# Fitting a nanobody to a helical face of a Cytophagales toxin

A surface that sets oily side chains beside charged ones poses a chemical problem: a binder must cover the nonpolar groups without stripping water from charges it cannot pair. The site on this Cytophagales toxin was such a surface, with leucines, aromatic rings and glutamates spread over helices and an adjoining loop. The binder was a 116-residue nanobody, numbered sequentially rather than by an antibody scheme. All structures and effects on binding described here were calculated, not measured.

Toxin sequence: MHNYYISEKALEDLENIWEYTDKQWSRQQANLYLEIIFAAIELISEDPLKNKEYKKLKRKYRASRVKSHVIFYLLTETGIIEIIRILHKSMDLNDKFE

Starting nanobody: QVQLVESGGGLVQPGGRLRLSCAASGFPVRLATIQWYRQSPGTERELVAAINVLSGSTDYGDSVKGRFTISRDNAKTTVYLEMNSLKPEDTATYYCSARTARGNYWGRGTQVTVSS

Each mutant was built from, and compared with, the best design so far, called the template. Mutations always refer to the nanobody, and the target's residues are marked as the toxin's.

## CDR1 and the nonpolar patch

The first mutant combined F27Y, P28K and L31D. Phe27 had grazed toxin Trp18, Pro28 had rested against it, and Leu31 had nestled among toxin Leu11, Leu14, Glu15 and Phe38. Computed binding fell sharply, and no reliable complex emerged. A carboxylate would plausibly be costly among nonpolar groups and beside a glutamate, though the other mutations may have contributed.

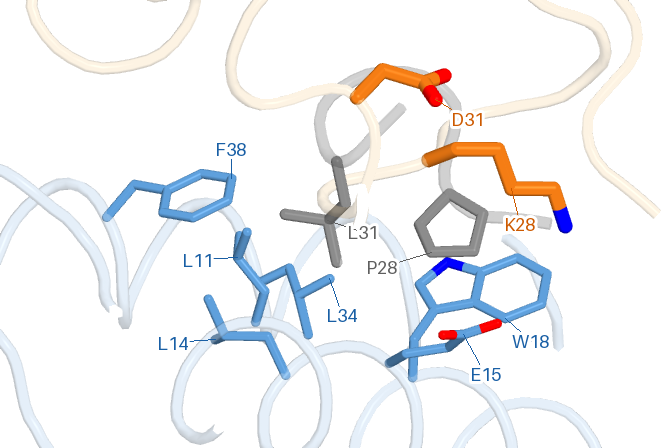
L31D and P28K near toxin Leu11, Leu14, Trp18 and Phe38, with old side chains gray, new ones orange and toxin residues blue. Each close-up shows one of several predicted models, with close polar atoms joined by dashes; the discussion ignores those that don't recur across predictions.

L31F changed the same leucine, alongside N52F and N104P at positions with no lasting toxin contact. The calculation strongly disfavored this mutant and could not place it with certainty. The ring at 31 may have been too bulky, or the other mutations may have distorted their loops.

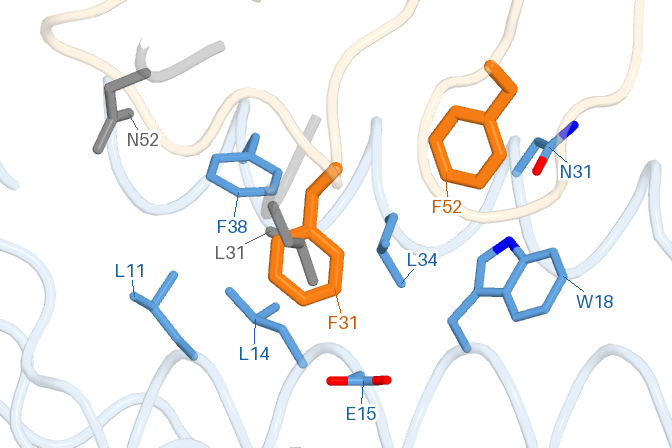
L31F and N52F, with toxin Leu11, Leu14, Leu34 and Phe38.

Next came F27I, L31I and T100G, the last removing a threonine that had brushed toxin Glu15. Computed binding was essentially unchanged, and the template was kept. Ile31 still met toxin Leu14, Glu15 and Phe38, though not Leu11, while Arg30 reached toxin Leu34. An aliphatic side chain of leucine's size appeared to be an adequate substitute.

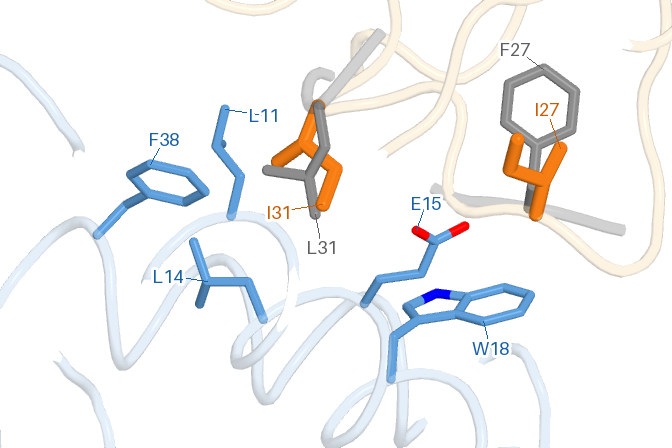
L31I and F27I, with toxin Leu14, Glu15, Trp18 and Phe38.

P28Q, L31P and T100I revisited the proline on toxin Trp18, the leucine in the patch and the threonine near toxin Glu15. This combination was expected to reduce affinity greatly, and its placement was unresolved. Proline at 31 could have both shortened the side chain's reach and bent the loop.

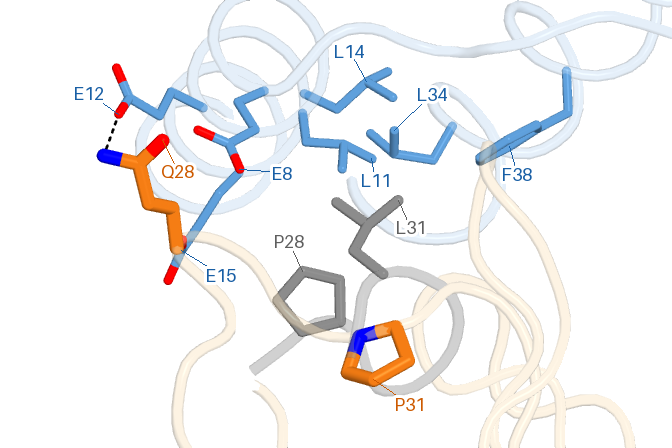
L31P and P28Q, with toxin Leu11, Leu14, Leu34 and Phe38.

## CDR2 and the edge of the patch

P28A trimmed the residue on toxin Trp18, while L54Y enlarged one that had lain against toxin Ile6 and Phe38. Computed binding went up, and this mutant became the template. Ala28 retained its contact, and Tyr54 added toxin Tyr4 and Leu11 to the leucine's partners. The wider nonpolar coverage probably helped, even though Ala101 lost a backbone hydrogen bond, and Arg102 a salt bridge, to toxin Glu15.

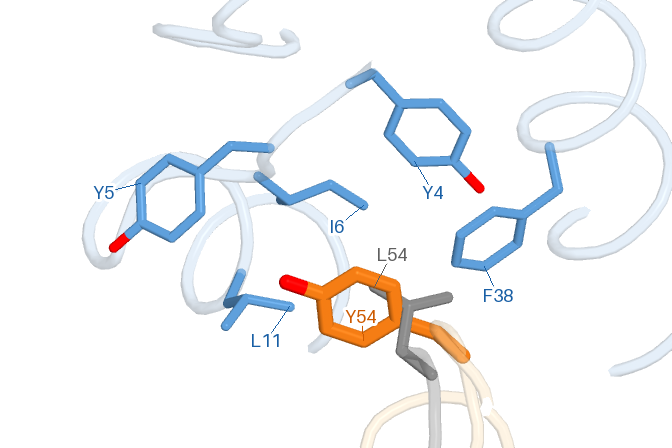
L54Y, with toxin Tyr4, Ile6, Leu11 and Phe38.

A28P and Y54W altered those positions again, together with R102S. Arg102 had touched toxin Glu15, hydrogen-bonded to toxin Asn16 and formed a salt bridge with toxin Glu19. The calculation showed no clear preference, so the template stayed. Trp54 additionally reached toxin Tyr5 and Pro28 reached toxin Leu34, but Ser102 offered only a hydrogen bond to toxin Glu15. Gains in packing may have offset the lost charge pair.

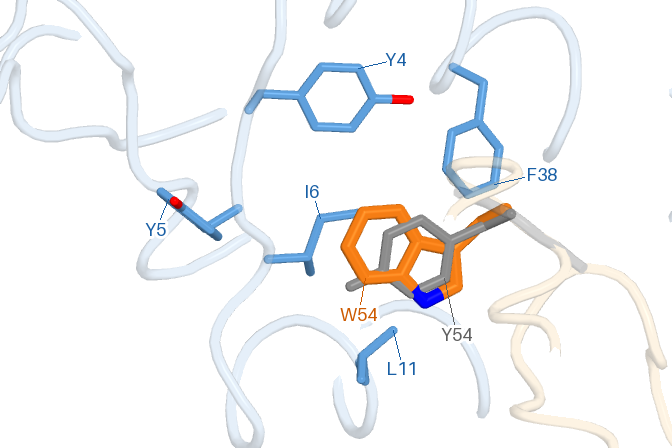
Y54W, with toxin Tyr4, Tyr5, Ile6, Leu11 and Phe38.

G26L, Y54R and R102K replaced a glycine that had skimmed toxin Trp18 and Arg27, the tyrosine on the patch and the arginine paired with toxin Glu19. Computed binding dropped steeply, leaving no dependable model of the complex. Since lysine preserved the charge at 102, a charge on the nonpolar patch or the loss of glycine's flexibility seemed likelier causes.

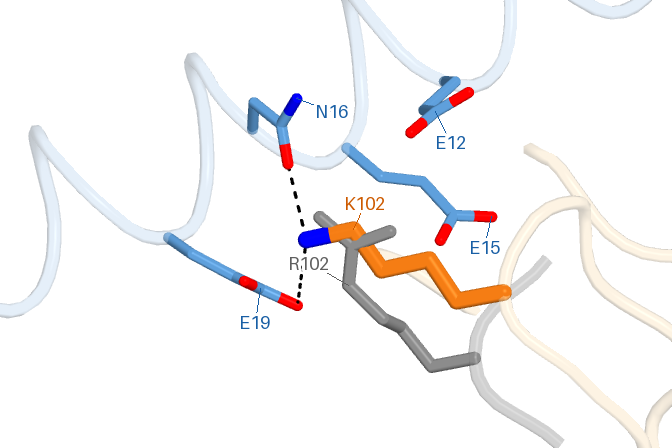
R102K, with toxin Glu12, Glu15, Asn16 and Glu19.

## The residues around toxin Phe38

R30K and L31N changed neighbors that both touched toxin Phe38. In this template, Arg30 also formed a salt bridge with toxin Glu35, and Leu31 contacted toxin Leu14, Glu15 and Leu34. The pair was heavily disfavored by the calculation, which found no convincing binding mode. Asparagine resembles leucine in size but is polar, suggesting that size alone was insufficient, although R30K was not tested separately.

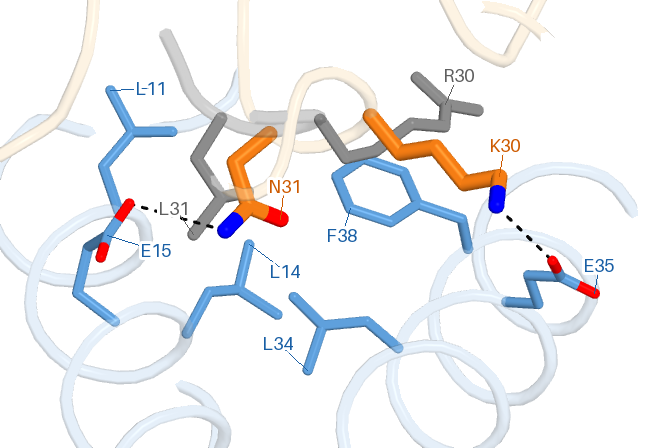
L31N and R30K, with toxin Leu14, Leu34, Glu35 and Phe38.

L31I returned with S55M and A101G. Ser55 had made no steady contact, and Ala101 had leaned on toxin Glu12 and Glu15. The mutant was expected to enhance affinity and became the template. Ile31 exchanged toxin Leu34 for Leu11, and Arg102 regained its salt bridge with toxin Glu15. Met55 found no partner, Gly101 only grazed toxin Glu15, and Tyr54 lost toxin Tyr4, so the contacts explained the gain only in part.

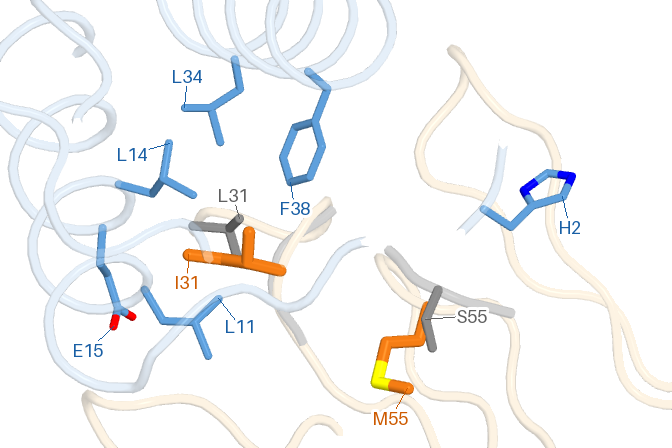
L31I and S55M, with toxin His2, Leu11, Leu14 and Phe38.

## CDR3 and the acidic helix

N52D and S57N changed CDR2 residues with no persistent contact, while R102Y removed the arginine that bridged toxin Glu15 and Glu19 and hydrogen-bonded to toxin Asn16. Computed binding went far down, and the docking was uncertain. Either the lost salt bridges or a disturbed CDR2 could have been responsible.

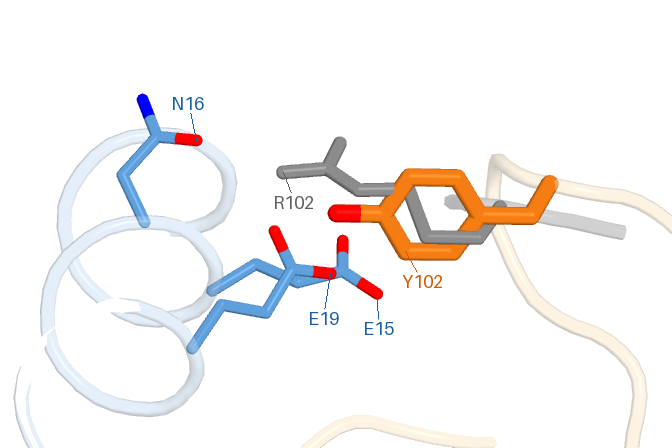
R102Y laid onto the template's pose, with toxin Glu15, Asn16 and Glu19.

R102Y was then combined with V53M and G103Q, at positions that had not engaged the toxin. This mutant was favored by the calculation and became the template. Tyr102 lay along toxin Glu12, Glu15 and Asn16, hydrogen-bonding to Asn16 and, through the backbone, to Glu15. Met53 made no steady contact and Gln103 only brushed toxin Glu15, but Thr100 gained a hydrogen bond to that glutamate and Met55 reached toxin Tyr4. Charge at 102 thus seemed dispensable, casting suspicion on the previous mutant's CDR2 mutations.

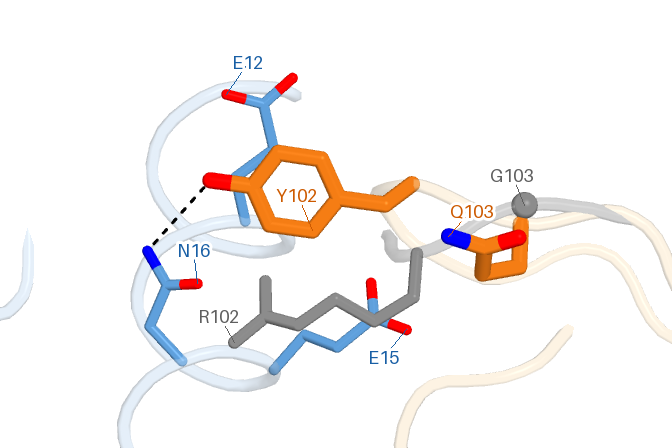
R102Y and G103Q, with the old binder laid onto the new pose beside toxin Glu12, Glu15 and Asn16.

## Contacts across the three loops

G26Q, I31R and Q103K replaced the glycine near toxin Trp18 and Arg27, the isoleucine against toxin Leu14, Glu15 and Phe38, and the glutamine near toxin Glu15. A large reduction in affinity was expected. The nanobody adopted a different pose, with Arg31 touching toxin Phe38 and hydrogen-bonding to toxin Tyr4, while Gln26 and Lys103 lacked partners. The original seat of residue 31 apparently could not accommodate a long, charged side chain.

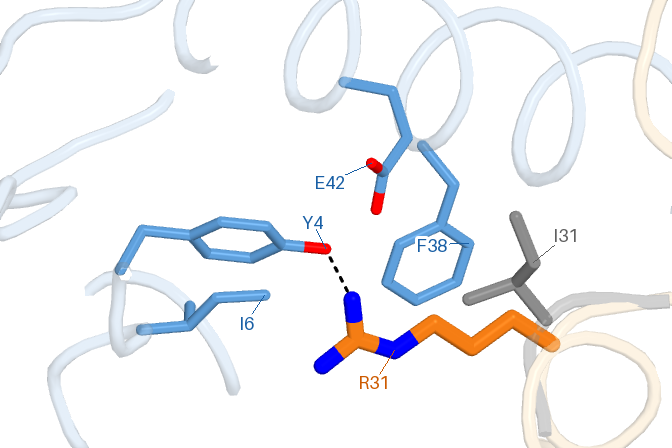
I31R, with the old binder laid onto the new pose beside toxin Tyr4, Ile6, Phe38 and Glu42.

A28I and G101K enlarged two small residues. Ala28 had rested on toxin Trp18, and the backbone of Gly101 had hydrogen-bonded to toxin Glu15 in this template. Computed binding declined greatly, with no trustworthy pose. Crowding at either position was a possible cause, despite the acidic surroundings available to the lysine.

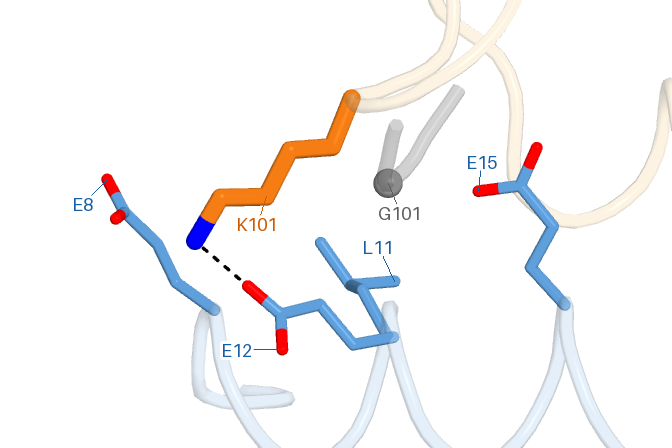
G101K, with toxin Glu8, Leu11, Glu12 and Glu15.

A28D, M55G and Y102K altered the residues against toxin Trp18, toxin Tyr4 and the acidic helix, respectively. The calculation strongly disfavored the result, and the pose shifted. Lys102 kept the tyrosine's hydrogen bonds and formed a salt bridge with toxin Glu19, but Asp28 moved from toxin Trp18 to Leu34, and Gly55 lost contact. Those nonpolar losses probably outweighed the new charge pair.

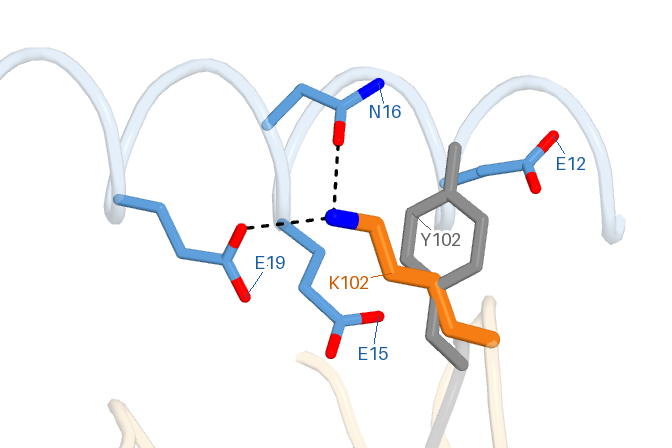
Y102K, with toxin Glu12, Glu15, Asn16 and Glu19.

Y102K next accompanied Y54L and G101Y. Tyr54 had covered toxin Ile6, Leu11 and Phe38 and made a backbone hydrogen bond to toxin Tyr4, while Gly101 had bonded to toxin Glu15. Computed binding went down. Lys102 again paired with toxin Glu19, and Tyr101 kept the backbone bond while reaching toxin Glu8 and Glu12. Leu54, however, held only toxin Ile6 and Phe38, and Arg30 lost its packing against toxin Glu35. The missing ring at 54 was a plausible cause.

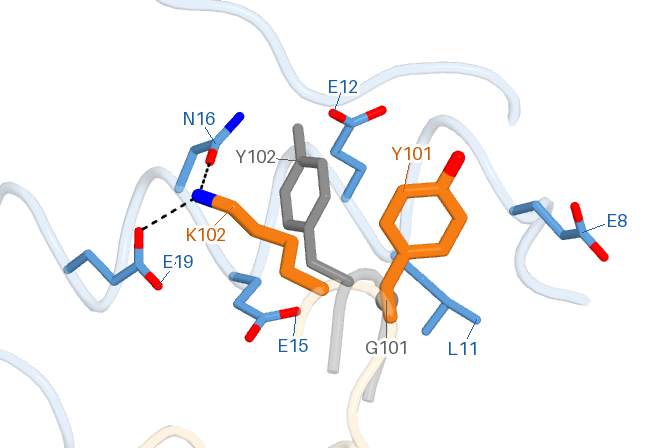
Y102K and G101Y, with toxin Glu8, Glu12, Glu15, Asn16 and Glu19.

Y102K was also tried with M55Y and Q103N, replacing the methionine on toxin Tyr4 and the glutamine that skimmed toxin Glu15. These mutations were expected to enhance affinity and were carried forward. Tyr55 spread over toxin His2, Tyr4 and Tyr5 and hydrogen-bonded to the backbone of toxin Ile6, although Tyr54 lost its contact with that residue. Lys102 kept the tyrosine's contacts and added the salt bridge to toxin Glu19, while Asn103 hydrogen-bonded to toxin Glu15. Better pairing at both ends of the site probably contributed.

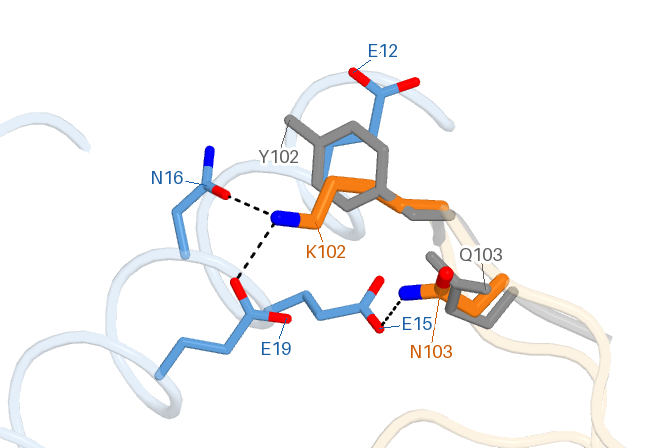
Y102K and Q103N, with toxin Glu12, Glu15, Asn16 and Glu19.

## What the site asks of a binder

That last mutant was the best overall, with a confidently modelled interface and computed binding far above the starting design's. It carried P28A, L31I, V53M, L54Y, S55Y, A101G, R102K and G103N.

Final nanobody: QVQLVESGGGLVQPGGRLRLSCAASGFAVRIATIQWYRQSPGTERELVAAINMYYGSTDYGDSVKGRFTISRDNAKTTVYLEMNSLKPEDTATYYCSARTGKNNYWGRGTQVTVSS

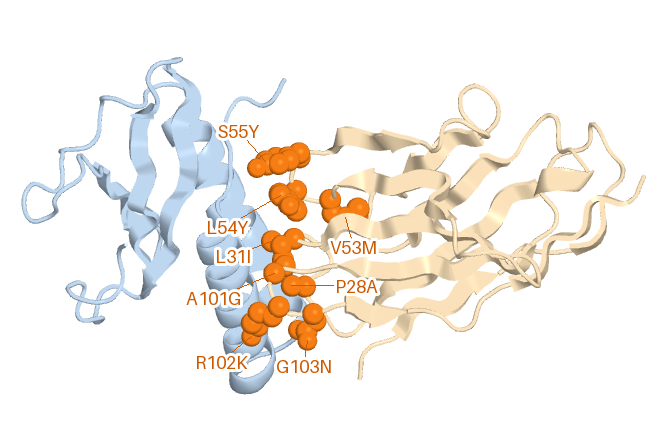
The final complex, with the toxin pale blue, the nanobody pale orange and side chains that differ from the start as orange spheres.

Because mutations always came in groups, individual preferences remained inferences. The predictions favored leucine or isoleucine at 31 against toxin Leu11, Leu14 and Phe38, with an aromatic ring at 54 extending that cover and tyrosine at 55 on the toxin's N-terminal loop. Alanine or proline at 28 suited toxin Trp18, and Arg30 linked toxin Phe38 and Glu35.

On the acidic helix, the predictions favored hydrogen bonds from Thr100, the backbone of a small residue at 101, and Asn103, all converging on toxin Glu15. Position 102 accepted several side chains, with lysine combining packing, hydrogen bonds and a salt bridge to toxin Glu19. The choices to avoid, seen only in disfavored mutants, were polar, charged, aromatic or proline residues at 31, charge at 28 or 54, bulk at 101, and replacement of Gly26 or Asn52.